Engineer: A loop methionine, set among aromatic side chains, marks our site on a PAAR repeat-containing protein from Burkholderiaceae.

The target sequence is MKEREIIYWVATVGSTTERGGRISKVSRGAEFDGFKAALVGDTVTCDDGTEAIILDGSGFAAMWADKPFALVGSRLSNGDRIATTPQTAFGIPVKEGVTIPGLFEPGYVAPRASDAGSDHV

The starting nanobody is QVQLQESGGGLVQAGGSLRLSCAASGRTDSIYVMGWFRQAPGKEREFVAAVHPVYGPSYNADSVKGRFTISRDNAKNTVSLQMNSLKPEDTAVYYCAAEGSSSFDEEAFDYWGQGTQVTVSS

This is the structural model for those sequences.
Amino acid sequence: MKEREIIYWVATVGSTTERGGRISKVSRGAEFDGFKAALVGDTVTCDDGTEAIILDGSGFAAMWADKPFALVGSRLSNGDRIATTPQTAFGIPVKEGVTIPGLFEPGYVAPRASDAGSDHV
Amino acid sequence: QVQLQESGGGLVQAGGSLRLSCAASGRTDSIYVMGWFRQAPGKEREFVAAVHPVYGPSYNADSVKGRFTISRDNAKNTVSLQMNSLKPEDTAVYYCAAEGSSSFDEEAFDYWGQGTQVTVSS
């Protein structure tokens, strides 16, 4: 029996949320399958015209400009979640029982290489 | 310091295959993402593929999707690029690259090989 693997796809401009929000712009130039990728810290335009902040994402599995990518399933500051993405060219494969540092963890900051060489940090 | 050495380039007919290899040496414990870029004469260098071998994310550029496969042998600090169904537009110098974060940003790659020529004849 093969172990199950879940792929959390990267959210982009055009991604929608459970409460009807939409990612309309992004802060960086990453593109996958022609879609501009969202990062943790980017915003979602909610259905009432307000904005919410993307709180978590891919953690250490994949980053851009020192920020994790937003994923399908990422939480927003208003309690909403990213529900869809228009692309399937880039995602985070996760096998059951495997831990990815910072995956879906708000406020995650990756260790720098020099910091990673110290036991106390 | 990290040193990167490419091999496996050459001349091949359209429709053929090549396998490129890149060996990393030096402080290889500071490398997290490795990948391949290419540059054709008179064009800007372009991303081809990258992989985070510990956690598995990989990405191939749209132009090579389905034809090229990147893989890494962590025990030997080697990255390979299997190139199938080659086209004349794949002709370029191919560069191995590596970086010390989990970034897939082209600007984040700190270490570069000297490149290996791939020529695809029609």

With each chain numbered sequentially, how do they meet?

Analyst: All structures here are models, and all outcomes are predicted from them rather than measured. That methionine, target M63, forms backbone-to-backbone hydrogen bonds with binder S102 and F104 in CDR3. In CDR2, binder Y55, P57 and Y59 cover a hydrophobic surface including target F32, F60, A61 and F90.

Engineer: What does Y59W/S102N do?

Analyst: This mutant is a far poorer predicted binder than the start. Binder Y59 originally rests against target F32 and F90, while binder S102 hydrogen-bonds to the backbone of target F60. Both replacements are larger and may crowd the site, but the mutant has no reliable placement to show this.

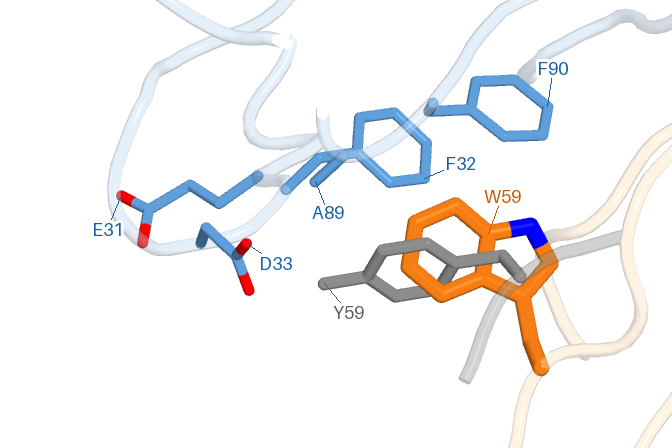
Y59W is shown near target F32, D33 and F90, with the old side chain gray, the new one orange and target residues blue. Only one of the repeated predictions is pictured each time, with dashes for its possible hydrogen bonds; the text counts only contacts that most of the models share.

Engineer: And Y59W/F104L?

Analyst: Predicted affinity is lower than for the start. Binder F104 lies against target A62 and F90, and leucine lacks its flat aromatic face. The mutant's position on the target is uncertain, however, and either mutation could be responsible.

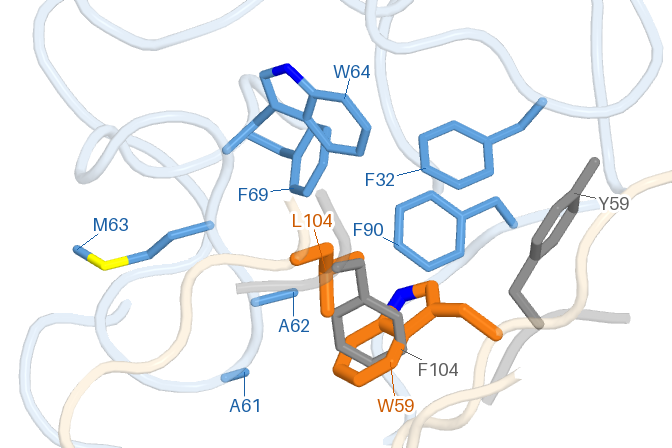
Y59W/F104L is shown with target F32, A62, W64 and F90.

Engineer: How about P57S/Y59F/S102Y?

Analyst: It is expected to reduce affinity greatly, so the start remains the incumbent. Binder P57 nestles among target A61, F90, I92 and P93, a nonpolar patch that probably suits serine poorly. The binder also loses a hydroxyl at 59 and gains bulk at 102. No dependable binding geometry emerges, and the effects cannot be separated.

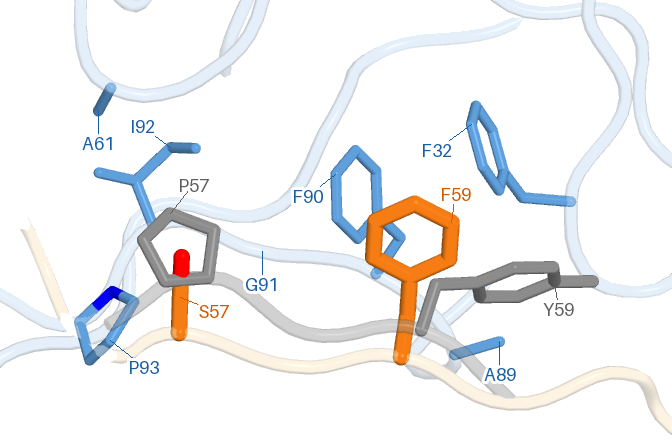
P57S/Y59F is overlaid on the earlier design's pose, beside target F32, A61, F90 and P93.

Engineer: What happens with G100S?

Analyst: It is predicted to be beneficial, and this mutant becomes the incumbent. The CDR3 glycine only grazes target A113, and serine makes no lasting contact, so contacts do not explain the gain. Replacing glycine may restrict the loop's flexibility.

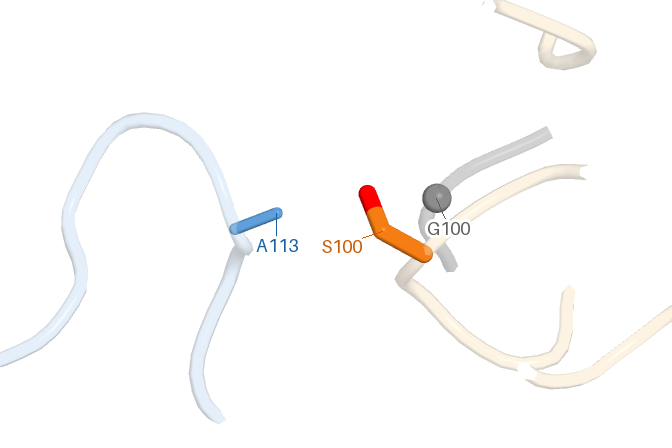
G100S is shown near target A113.

Engineer: And adding H52Q/V54E/S58A?

Analyst: The modelled interface improves, and all three CDR2 mutations carry forward. Before and after, binder position 52 only brushes target F60 and A61, position 58 brushes target A89 and F90, and position 54 has no stable partner. Binder P57 gains contact with target A62, suggesting that the loop settles differently.

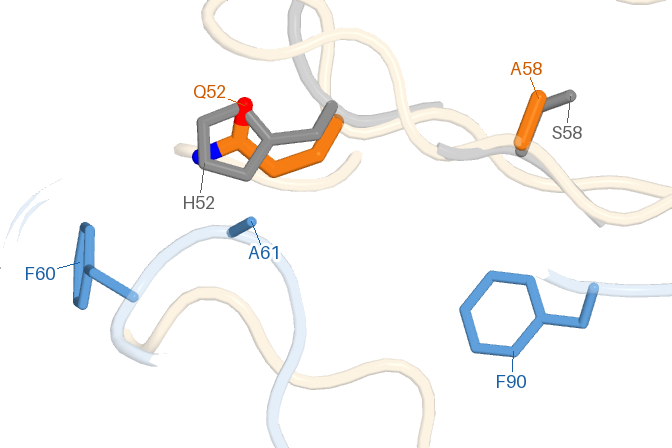
H52Q/S58A is shown with target F60, A61 and F90.

Engineer: What about P53L/E99S?

Analyst: Predicted affinity is higher, making this the incumbent. Neither position, in CDR2 and CDR3 respectively, holds the target before or after. Yet binder Q52 now hydrogen-bonds to the target's F60 backbone and meets A61, while binder Y55 reaches target V98. The benefit seems indirect, perhaps through loop shape.

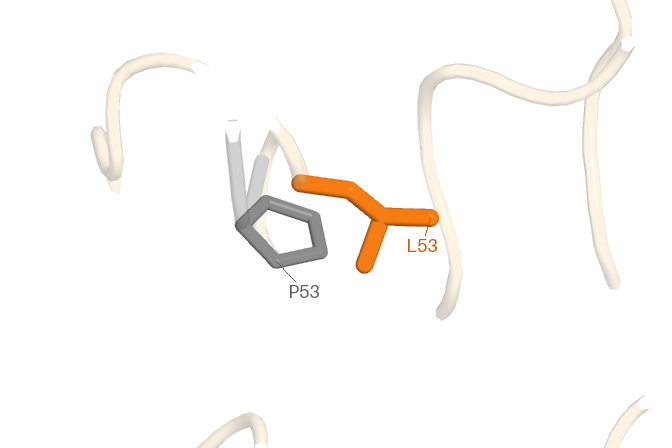
P53L is shown with no target residue close enough to draw.

Engineer: How does F104Q fare?

Analyst: The modelled interface deteriorates sharply, so F104 stays. Glutamine preserves the backbone bond to target M63 and contact with target W64, but both it and binder P57 lose touch with target A62. A flexible, polar amide probably covers this nonpolar patch less well than a phenyl ring.

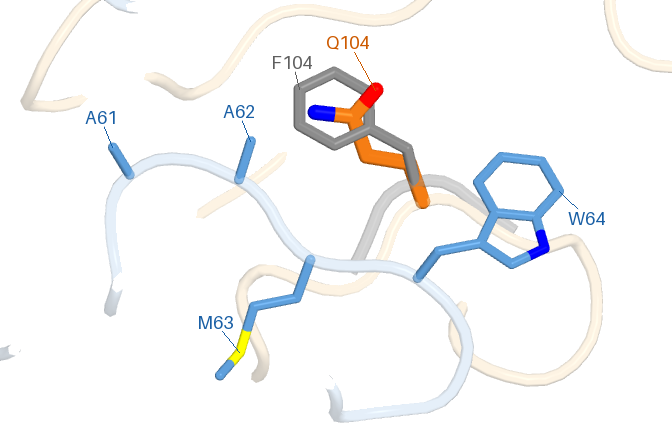
F104Q is shown beside target A61, A62, M63 and W64.

Engineer: And S100M/S101R?

Analyst: The pair is predicted to be roughly neutral and is not kept. In CDR3, R101 turns a glancing contact with target D66 into a salt bridge, while M100 finds no stable partner. Meanwhile, binder Q52 and S103 lose hydrogen bonds to the target backbone, and binder S102 loses its packing against target M63. These losses may cancel the charge attraction.

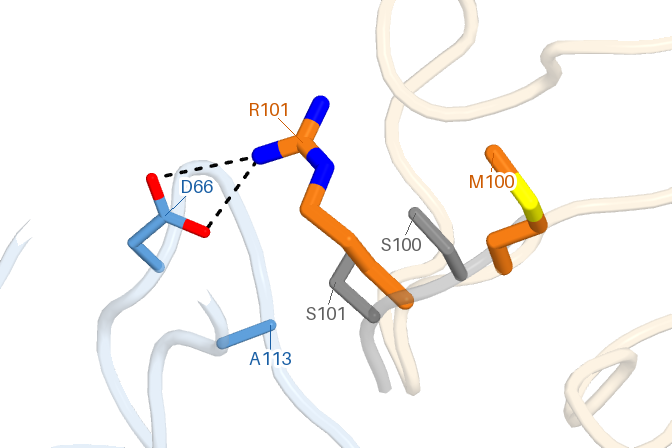
S100M/S101R is shown with target D66 and A113.

Engineer: What comes of P57L/Y59W/F104Y?

Analyst: Predicted affinity is much lower than the incumbent's. Binder L57 retains target A61 and P93 but gives up A62, F90 and I92. Binder W59 adds target W64, and binder Y104 keeps phenylalanine's contacts, while binder Q52 loses its hold on target F60 and A61. Losing proline's compact, rigid ring is a plausible cause, though no mutant isolates it.

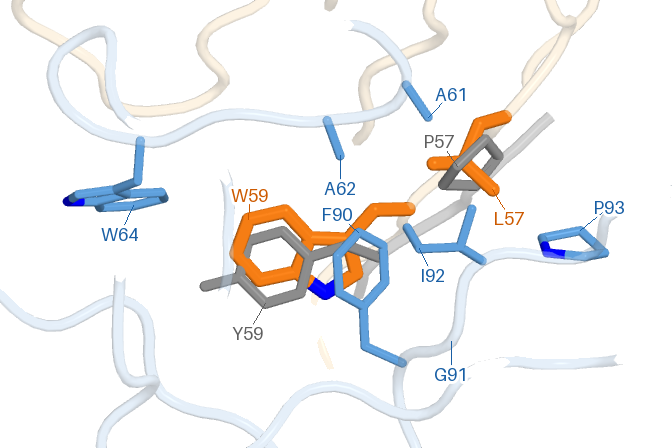
P57L/Y59W is shown with target A61, W64, F90, I92 and P93.

Engineer: What does S102E do?

Analyst: It is predicted to be strongly deleterious. Glutamate still lies against target F60 and M63 and keeps the backbone pairing, but serine's hydrogen bond to the F60 backbone disappears. Neighbouring binder S103 also loses contact with target M63 and the D66 backbone. A long carboxylate apparently cannot replace a short hydroxyl, and S102 stays.

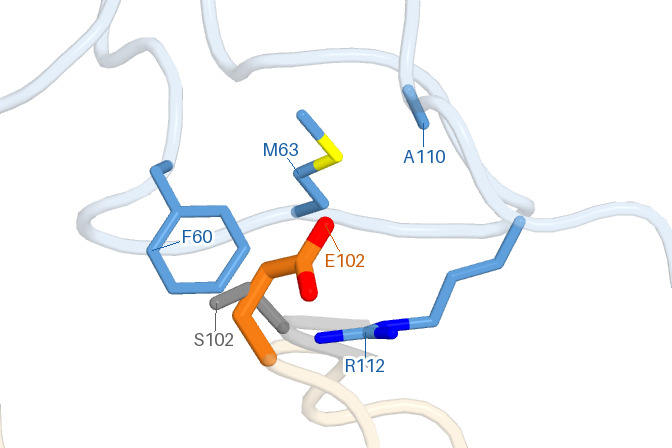
S102E is shown near target F60, M63, A110 and R112.

Engineer: How about S101T/D110A?

Analyst: This pair is expected to enhance affinity, and both CDR3 mutations carry forward. Binder position 101 shifts its light touch from target D66 to A113, while binder position 110 has no lasting contact either way. Binder S103 trades target M63 and D66 for packing against A65 and a hydrogen bond to its backbone. That rearrangement may help, but neither mutation earns the credit alone.

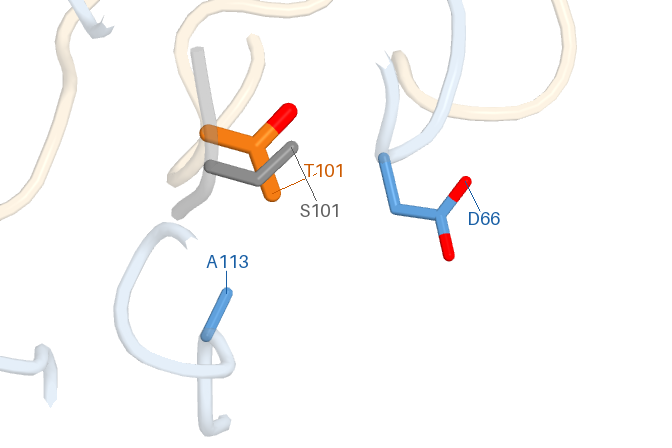
S101T is shown with target D66 and A113.

Engineer: And Y32H/S102G/S103L?

Analyst: This is a much poorer predicted binder than the incumbent. Binder H32 in CDR1 still meets target F60, but binder G102 retains only the backbone bond to target M63. Binder L103 exchanges the hydrogen bond to target A65 for contact with M63, W64 and D66, and binder Q52 loses its bond to target F60. The added packing probably fails to repay the lost hydrogen bonds.

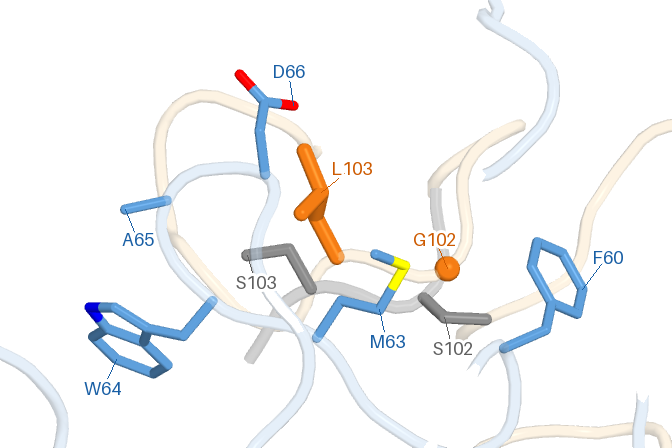
S102G/S103L is shown with target F60, M63, W64, A65 and D66.

Engineer: What about Y111H?

Analyst: Predicted affinity is essentially unchanged, and the incumbent stands. Neither ring at this CDR3 position consistently touches the target, which may explain the tolerance.

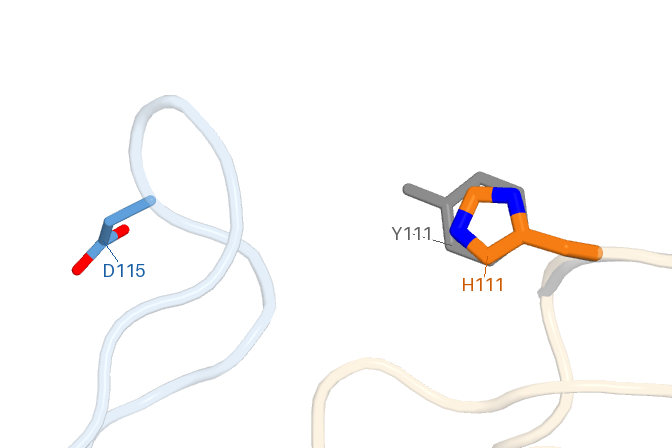
Y111H is shown near target D115.

Engineer: How does S30Q/S102M fare?

Analyst: The modelled interface deteriorates greatly, and the pair is dropped. Binder position 30 in CDR1 has no stable contact with either side chain. Binder M102 keeps serine's packing and backbone pairing but lacks its hydrogen bond to target F60. Binder Y55, P57 and Y59 lose target A61, A62 and F35 respectively, and new contacts, including a salt bridge from binder K65 to target D33, apparently do not compensate.

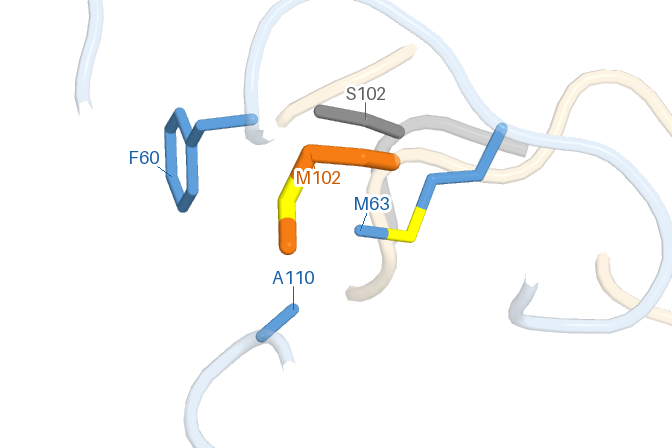
S102M is shown with target F60, M63 and A110.

Engineer: And S102M alone?

Analyst: It is expected to reduce affinity greatly, so S30Q is not needed for the decline. The same hydrogen bond and CDR2 contacts vanish, although binder Y55 and P57 gain target F60 and F90 respectively. Since every mutant with asparagine, tyrosine, glutamate, glycine or methionine here fares far worse, this position probably needs both small size and a hydroxyl.

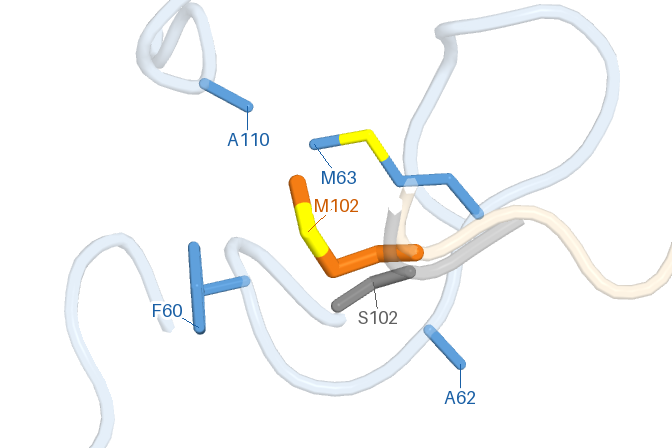
S102M is shown beside target F60, A62, M63 and A110.

Engineer: Which design is best overall?

Analyst: The incumbent carrying H52Q/P53L/V54E/S58A/E99S/G100S/S101T/D110A is a far better predicted binder than the start, with a confidently modelled interface.

Its sequence is QVQLQESGGGLVQAGGSLRLSCAASGRTDSIYVMGWFRQAPGKEREFVAAVQLEYGPAYNADSVKGRFTISRDNAKNTVSLQMNSLKPEDTAVYYCAASSTSSFDEEAFAYWGQGTQVTVSS

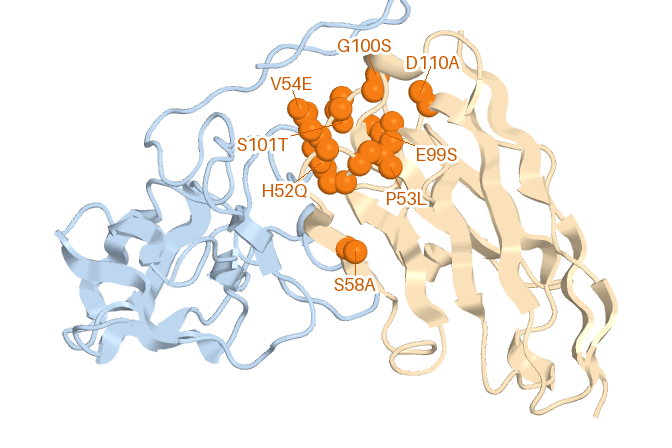
The whole final complex shows the target in pale blue and the binder in pale orange, with side chains that differ from the start as orange spheres.

Engineer: So what does this target want from a binder?

Analyst: The predictions favor a CDR3 backbone paired with target M63, with serine at binder 102 bonding to the target's F60 backbone and phenylalanine at binder 104 covering target A62, W64 and F90. Binder Q52 and S103 add polar side chains that bond to the target backbone at F60 and A65. Aromatic Y55 and Y59 and compact P57 carry the binder's CDR2 packing, though none is changed in isolation.

The predictions disfavor replacing binder S102, putting glutamine at 104, or trading hydrogen bonds for bulk, and an added salt bridge guarantees nothing. The modelled gains come from positions with little direct contact, which probably help the contacting residues sit better.